Side-chain changes in a minibinder against a GrpB family protein

The target is a GrpB family protein from Pseudomonadota.

Target sequence: MSGDGGERLRLDPSAATGGAAERLFRALRRRLAAILPADAVIEHVGATAVGGCLTKGDLDICVRVSEETFGEADRALGALYERNLDSVRTADFSAFKHDGLRPTVGIQLVARGAPLDVFVRFRDCLRADPVLVEHYNALKRSYDGAAMSDYRAAKSAFIEQVLGAAGKATATQ

Starting binder sequence: DDDRRAERAMKRWLSRLLQIFWRILRRLMKRDKSPEARRLYQLAFLRFLRRLQEIYREYRRRNGGHRGDDDDFFDNFFDNLE

Backbone model:
């Protein structure tokens, strides 16, 4: 029955989950802008930032800063949010979370141009290509009810494929 | 216990490999700041991370474990892209 401790993918058939995430994002963006370095760019990312994309409803935020201000931003976010120890951490990437908010919030802090500075580009690839969104939704539906570990493996492969194909075709930026 | 200690040691070792690769890529990216090089090195890092995750999953499978808790190597990173 279950291979990942019982956690299974549950899709929300309603498109309304993007509205709640967008409202929370707008509220948090103001608070974040007040504590982050002046060069910070705060973006709504993830599936709730892409119209028509199936999602669990979590809000994902990407904060992009310079290498020079990364340390200051990292300390500021760490004072307000729990660090996500199950994610990568380098000298130019940190992840944070807040599981007490509705929807649940993830924050990804990255230096511009860093190896993991890919969140906004992935979002923009999906926003620019409804066919990619349809493929992503089909993938998600095929894993509805499946173990989260199986879904995560398929999802990471899809993300890599999208970013790899876009690397040859991003003439519009 | 000993099994959990070994798992944490394996995760620490894989994390060090990721840091070494990160340092190599950062050095290369500073020498070639073109948008194309940046995208290639970013993709290389993602591919390396996925490879380390595959290695950890196989380690867990061979040692009789896995599933249940967040026992994959940095699997939550890709959750955050969603």
């Amino acid at each position: 029955m279950s291979g990942d401790g019982g956690e299974r993918l549950r899709l929300d058939p309603s498109a309304a989950t993007g509205g709640a995430a967008e409202r929370l994002f707008r509220a948090l963006r103001r608070r974040l802008a007040a504590i982050l370095p002046a060069d910070a760019v705060i973006e709504h990312v993830g599936a709730t930032a892409v119209g028509g994309c199936l999602t669990k409803g979590d809000l994902d935020i990407c904060v992009r800063v310079s290498e020079e201000t990364f340390g200051e931003a990292d300390r500021a976010l760490g004072a307000l949010y729990e660090r996500n120890l199950d994610s990568v951490r380098t000298a130019d990437f940190s992840a944070f979370k807040h599981d007490g908010l509705r929807p649940t919030v993830g924050i990804q802090l990255v230096a511009r141009g860093a190896p993991l500075d890919v969140f906004v580009r992935f979002r923009d690839c999906l926003r620019a290509d409804p066919v990619l969104v349809e493929h992503y939704n089909a993938l998600k539906r095929s894993y509805d009810g499946a173990a989260m570990s199986d879904y995560r493996a398929a999802k990471s492969a899809f993300i890599e494929q999208v970013l790899g194909a876009a690397g040859k075709a991003t003439a519009t930026q | 216990d000993d099994d959990r200690r070994a798992e944490r040691a394996m995760k620490r070792w894989l994390s060090r490999l990721l840091q070494i690769f990160w340092r190599i890529l950062r050095r290369l990216m500073k020498r070639d700041k073109s948008p194309e090089a940046r995208r290639l090195y970013q993709l290389a890092f993602l591919r390396f991370l996925r490879r380390l995750q595959e290695i950890y999953r196989e380690y867990r499978r061979r040692n009789g474990g896995h599933r249940g808790d967040d026992d994959d190597f940095f699997d939550n990173f890709f959750d955050n892209l969603e």

Each structure and effect described here comes from a computational model, not from measurement.

The first variant changes the binder at two positions, F77L and E82R. In the starting design, which is the initial reference, Phe77 rests against the target's Val88, Phe93, Leu116 and Phe119, and Glu82 forms salt bridges with its Lys140 and Lys155. Predicted binding is essentially unchanged, so the reference stays. Leu77 reaches only Phe119, while Arg82 trades the salt bridges for contact with the target's Lys56 and keeps a backbone hydrogen bond to its Ala47. Neither original side chain appears essential.

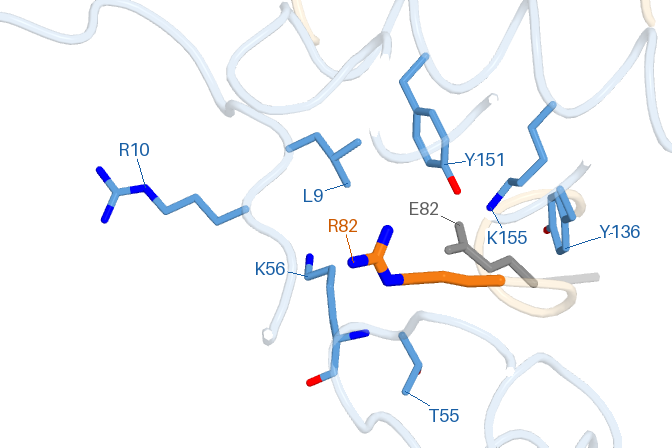
E82R, with the old side chain in gray, the new one in orange and target residues, including Lys56, Tyr151 and Lys155, in blue. These views use one predicted model apiece and draw its polar contacts as dashes; the text counts only contacts that most of the models share.

The next variant combines L25I with R39A. The binder's Leu25 has no consistent target contact, and its Arg39 lies against the target's Arg121. The predicted effect is neutral, and neither change is kept. Ile25 picks up the target's Pro115, while Ala39 only grazes Arg121 and Gly167. Contact between two arginines probably offers little to lose.

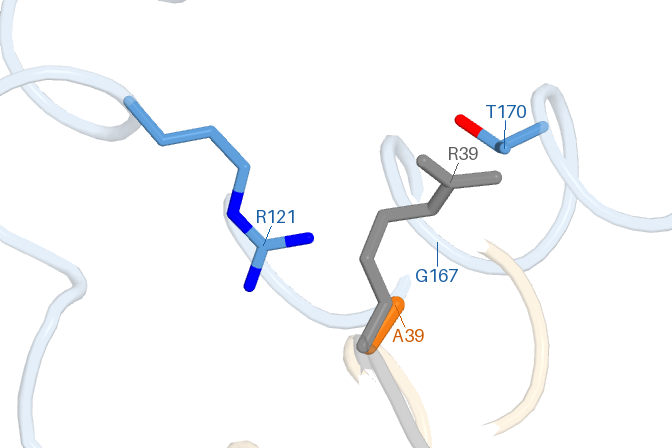
R39A beside the target's Arg121, Gly167 and Thr170.

D75G and F77Q both fall in the binder's third helix, where Asp75 touches the target's Arg152 and Phe77 covers the hydrophobic patch around Phe93. The variant comes out level in the prediction and is set aside. Gly75 hydrogen-bonds to Arg152 through its backbone, and Gln77 lies against the target's Ser87 and Val88. The binder's Phe78 shifts from the target's Ser156 to Phe119, which may partly replace the lost aromatic contact.

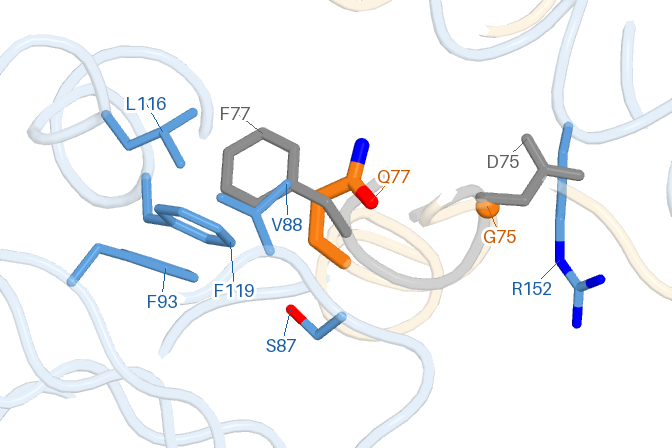
F77Q and D75G with the target's Ser87, Val88, Phe93, Leu116, Phe119 and Arg152.

E82Q removes the side-chain charge from the binder's terminal residue, which pairs with the target's Lys140 and Lys155 and hydrogen-bonds to its Tyr151. Predicted binding stays about the same, and Glu82 is retained. Gln82 preserves only the backbone hydrogen bond to the target's Ala47. Since this change is made alone, it suggests that the terminal salt bridges add little.

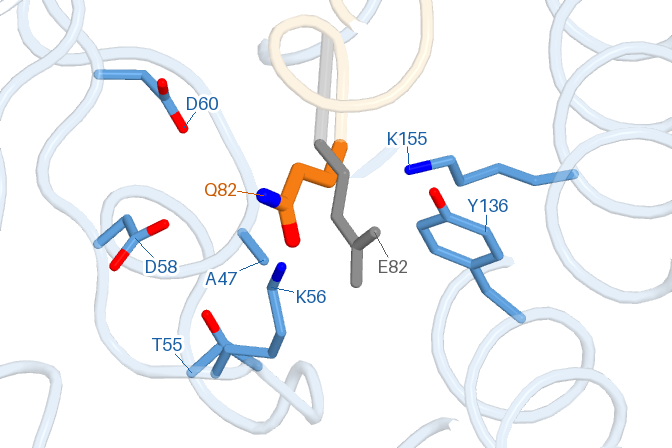
E82Q near the target's Ala47, Lys56, Tyr136 and Lys155.

Another variant pairs R39E, in the second helix, with D72E, in the loop that follows. Arg39 sits against the target's Arg121, and Asp72 makes no lasting target contact. Together the changes are predicted to improve binding, and this variant becomes the reference. Glu39 forms a salt bridge with Arg121, and the longer Glu72 reaches the target's Ser149. Replacing like charges with opposite ones is a plausible reason, but the gain cannot be assigned to either change alone.

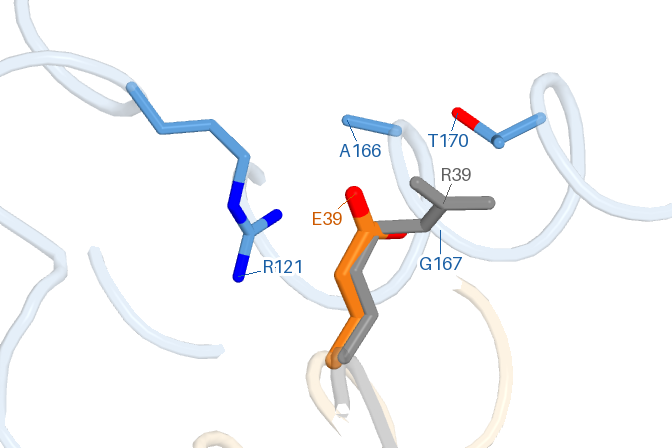
R39E with the target's Arg121, Ala166, Gly167 and Thr170.

F74L alters a loop residue just before the binder's third helix, where Phe74 leans on the target's Ser87 and Val88. The variant comes out ahead in the prediction, so Leu74 joins Glu39 and Glu72 in the reference. Leucine touches the same target residues, and the contacts therefore do not explain the gain. A smaller aliphatic side chain may simply fit this target loop more comfortably than a ring.

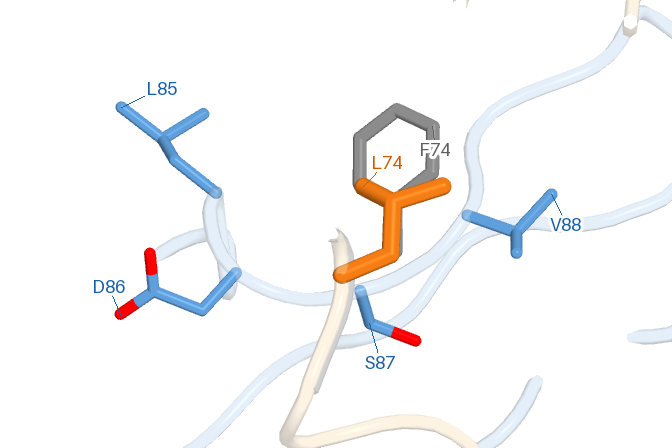
F74L against the target's Leu85, Asp86, Ser87 and Val88.

In the binder's first helix, K30R replaces a lysine that forms a salt bridge with the target's Glu67. The prediction shows no appreciable difference, and Lys30 stays. Arg30 makes the same salt bridge, so either positive side chain seems to serve.

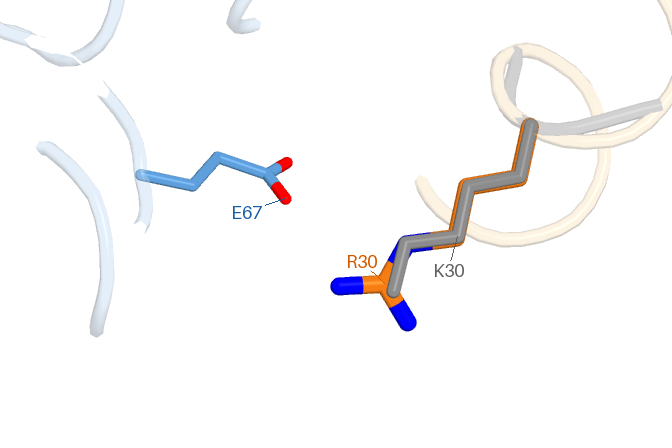
K30R beside the target's Glu67.

E39A is next combined with F78M. In the reference, Glu39 contacts the target's Arg121, and Phe78 lies on Ser156 and Ile159 of a target helix. The predicted effect is negative, and both changes are dropped. Ala39 scarcely reaches Arg121, while Met78 keeps Ser156 and gains a backbone hydrogen bond to the target's Lys155 but loses Ile159. The binder's Arg50 also loses its hydrogen bond to Ser156. Either the missing acid or the missing ring could be responsible, as the earlier alanine at position 39 replaced arginine rather than glutamate.

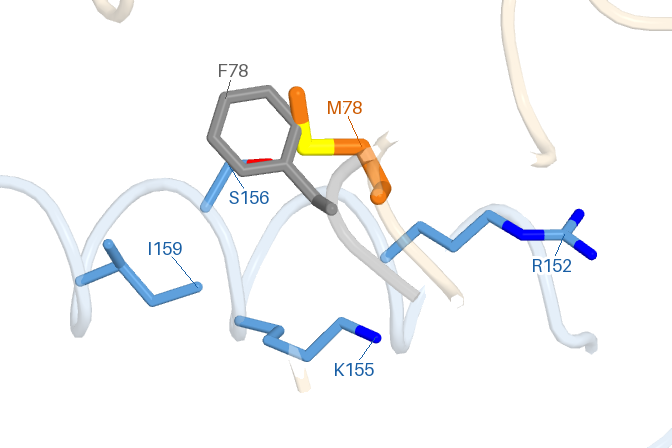
F78M with the target's Arg152, Lys155, Ser156 and Ile159.

Y41L and R61K replace two residues of the binder's second helix that have no regular contact with the target. The variant is on a par with the reference in the prediction and is not adopted. Neither new side chain engages the target, which probably explains the indifference, although the binder's Met29 gains contact with the target's Ala114.

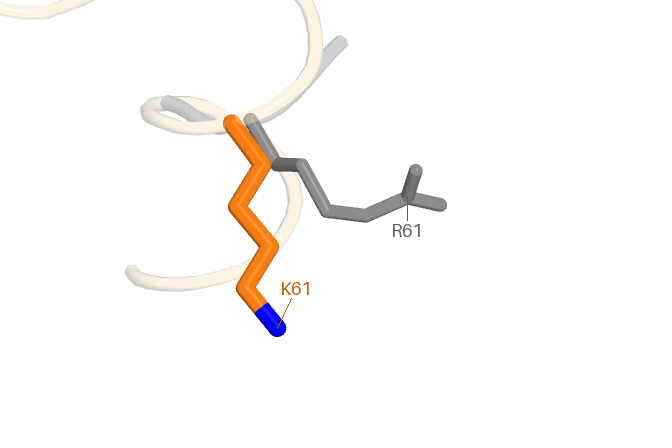
R61K, with no target residue close enough to be drawn.

L49V and E82G both shorten side chains. Leu49, in the second helix, touches the target's Val88, while Glu82 contacts its Tyr136, Lys140, Tyr151 and Lys155. The predicted effect is neutral, leaving the reference in place. Val49 no longer holds a target contact, and Gly82 offers only a backbone hydrogen bond to Tyr136. New contacts, such as the binder's Leu46 against the target's Val118, may offset these losses, or the lost contacts may matter little.

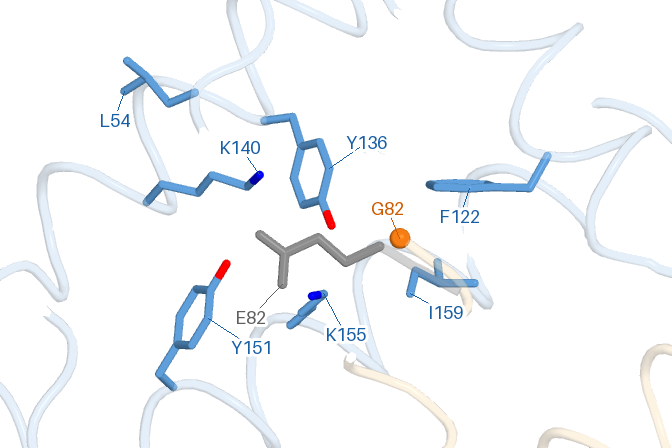
E82G among the target's Phe122, Tyr136, Lys140, Tyr151 and Lys155.

D79Q substitutes a neutral amide for a third-helix aspartate that forms salt bridges with the target's Arg152 and Lys155. The change is predicted to weaken binding, so Asp79 is kept. Gln79 only brushes these residues and the target's Lys56, Asp58 and Asp60, and the binder's Asp70 loses its contacts with the target's Gly6 and Glu7. The likely cause is the loss of charge pairing, which seems to count for more here than at position 82.

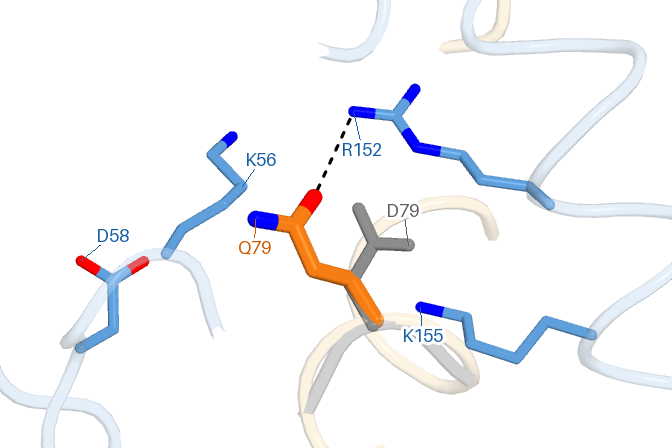
D79Q near the target's Lys56, Asp58, Arg152 and Lys155.

R67E reverses the charge of a binder loop residue that makes only glancing contact with the target's Asp4. Predicted binding hardly moves, and the change is not carried forward. Glu67 of the binder has no persistent partner on the target, consistent with a peripheral position where charge matters little.

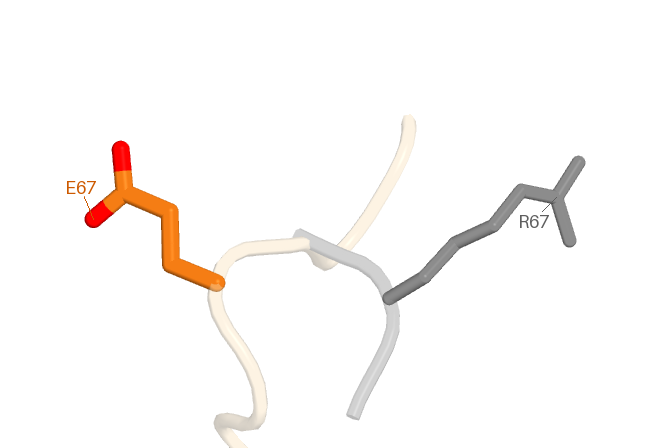
R67E, shown with the old binder laid onto the new pose and no target residue close enough to be drawn.

L81Y changes a third-helix leucine that nestles among the target's Val118, Phe119, Phe122 and Ile159. This variant comes out behind in the prediction and is discarded. Tyr81 keeps the phenylalanines and Ile159 but loses Val118, and the binder's Asp70 again parts from the target's Gly6 and Glu7. A bulkier ring with a polar hydroxyl probably suits this hydrophobic pocket less well than leucine does.

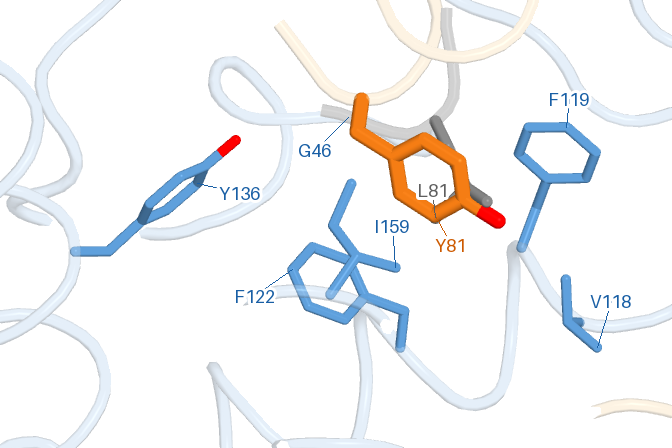
L81Y among the target's Val118, Phe119, Phe122, Tyr136 and Ile159.

D75E lengthens an acidic binder side chain that, in the current reference, forms a salt bridge with the target's Arg152 and lies near the like charge of its Asp86. The variant draws level in the prediction, and Asp75 remains. Glu75 still touches Arg152 and keeps a backbone hydrogen bond with Asp86, but loses both the salt bridge and the close like-charge contact. These losses may cancel, although the earlier tolerance of glycine also suggests an undemanding position.

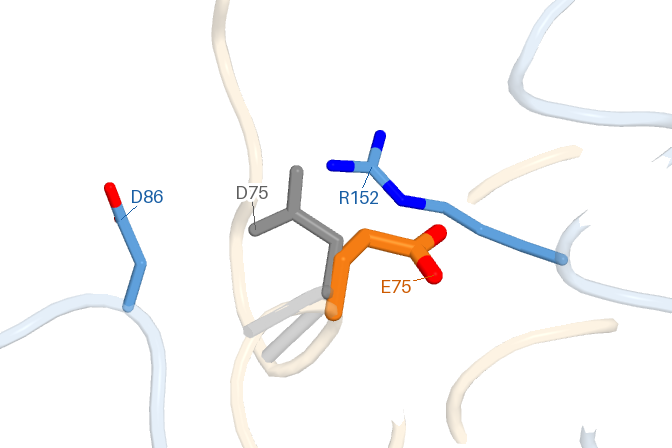
D75E with the target's Asp86 and Arg152.

R38Q and Q42D lie a turn apart on the binder's second helix. Arg38 just skims the target's Gly113, whereas Gln42 hydrogen-bonds to Arg121 and to the backbone of Ala114 and Asp117, and rests on Pro115 and Val118. The pair is predicted to impair binding and is not kept. Gln38 now touches Gly113 and bonds to the Ala114 backbone, but Asp42 exchanges the glutamine's hydrogen bonds for one to the target's Leu116 backbone. Aspartate is shorter and cannot donate side-chain hydrogen bonds to carbonyls, making Q42D the likelier cause, though it is not tested alone.

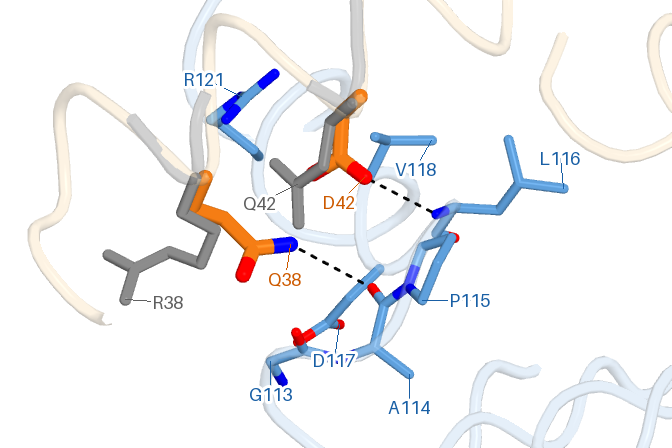
Q42D and R38Q along the target's Gly113 to Val118, with Arg121.

E82A trims the binder's terminal glutamate, the partner of the target's Lys140, Tyr151 and Lys155, to a methyl group. The predicted effect is neutral, so the reference stands. Ala82 settles against the target's Phe122, Tyr136 and Ile159 and makes a backbone hydrogen bond to Tyr136. Given the similar results with arginine, glutamine and glycine, this position appears to need no particular side chain.

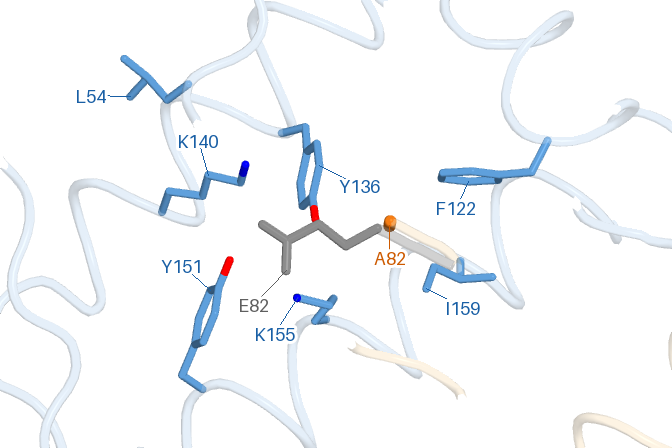
E82A among the target's Phe122, Tyr136, Lys140, Lys155 and Ile159.

The best design overall carries R39E, D72E and F74L. It comes out ahead of the starting design in the prediction, and its interface is modelled with confidence.

Final binder sequence: DDDRRAERAMKRWLSRLLQIFWRILRRLMKRDKSPEARELYQLAFLRFLRRLQEIYREYRRRNGGHRGDDDEFLDNFFDNLE

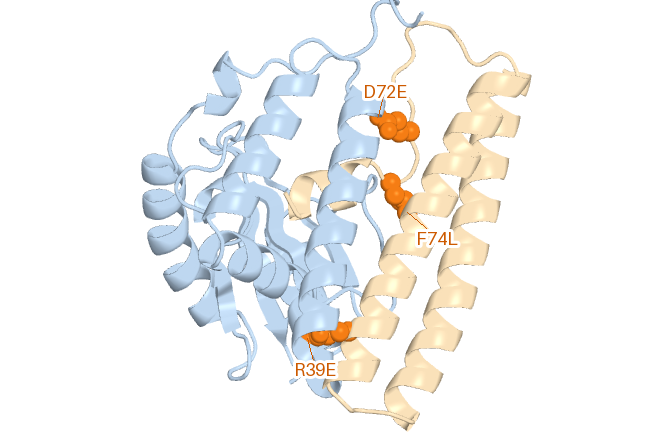
The final complex, with the target in pale blue, the binder in pale orange and the side chains that differ from the start as orange spheres.

Against this target, the predictions favor a binder whose third helix combines hydrophobic fit with negative charge. The clearest preferences, each resting on a single change, are leucine over tyrosine at position 81 in the pocket by the target's Phe119 and Phe122, aspartate over glutamine at 79 facing its Arg152 and Lys155, and leucine over phenylalanine at 74 against its Ser87 and Val88. Paired changes give less certain support for Glu39 beside the target's Arg121, Glu72 near its Ser149 and Arg152, Phe78 on its Ile159, and Gln42 bonding to its backbone around Ala114 and Asp117.

The binder's Trp22, on the target's Asp92 and Pro115, and its Arg47 and Arg50, paired with the target's Glu160, also carry the modelled interface but are never varied. Binder positions 30, 41, 61, 67, 75, 77 and 82 tolerate the substitutions tried, even where contacts are lost. The predictions argue against a bulky polar ring at 81, a neutral amide at 79, and the pairs E39A with F78M and R38Q with Q42D.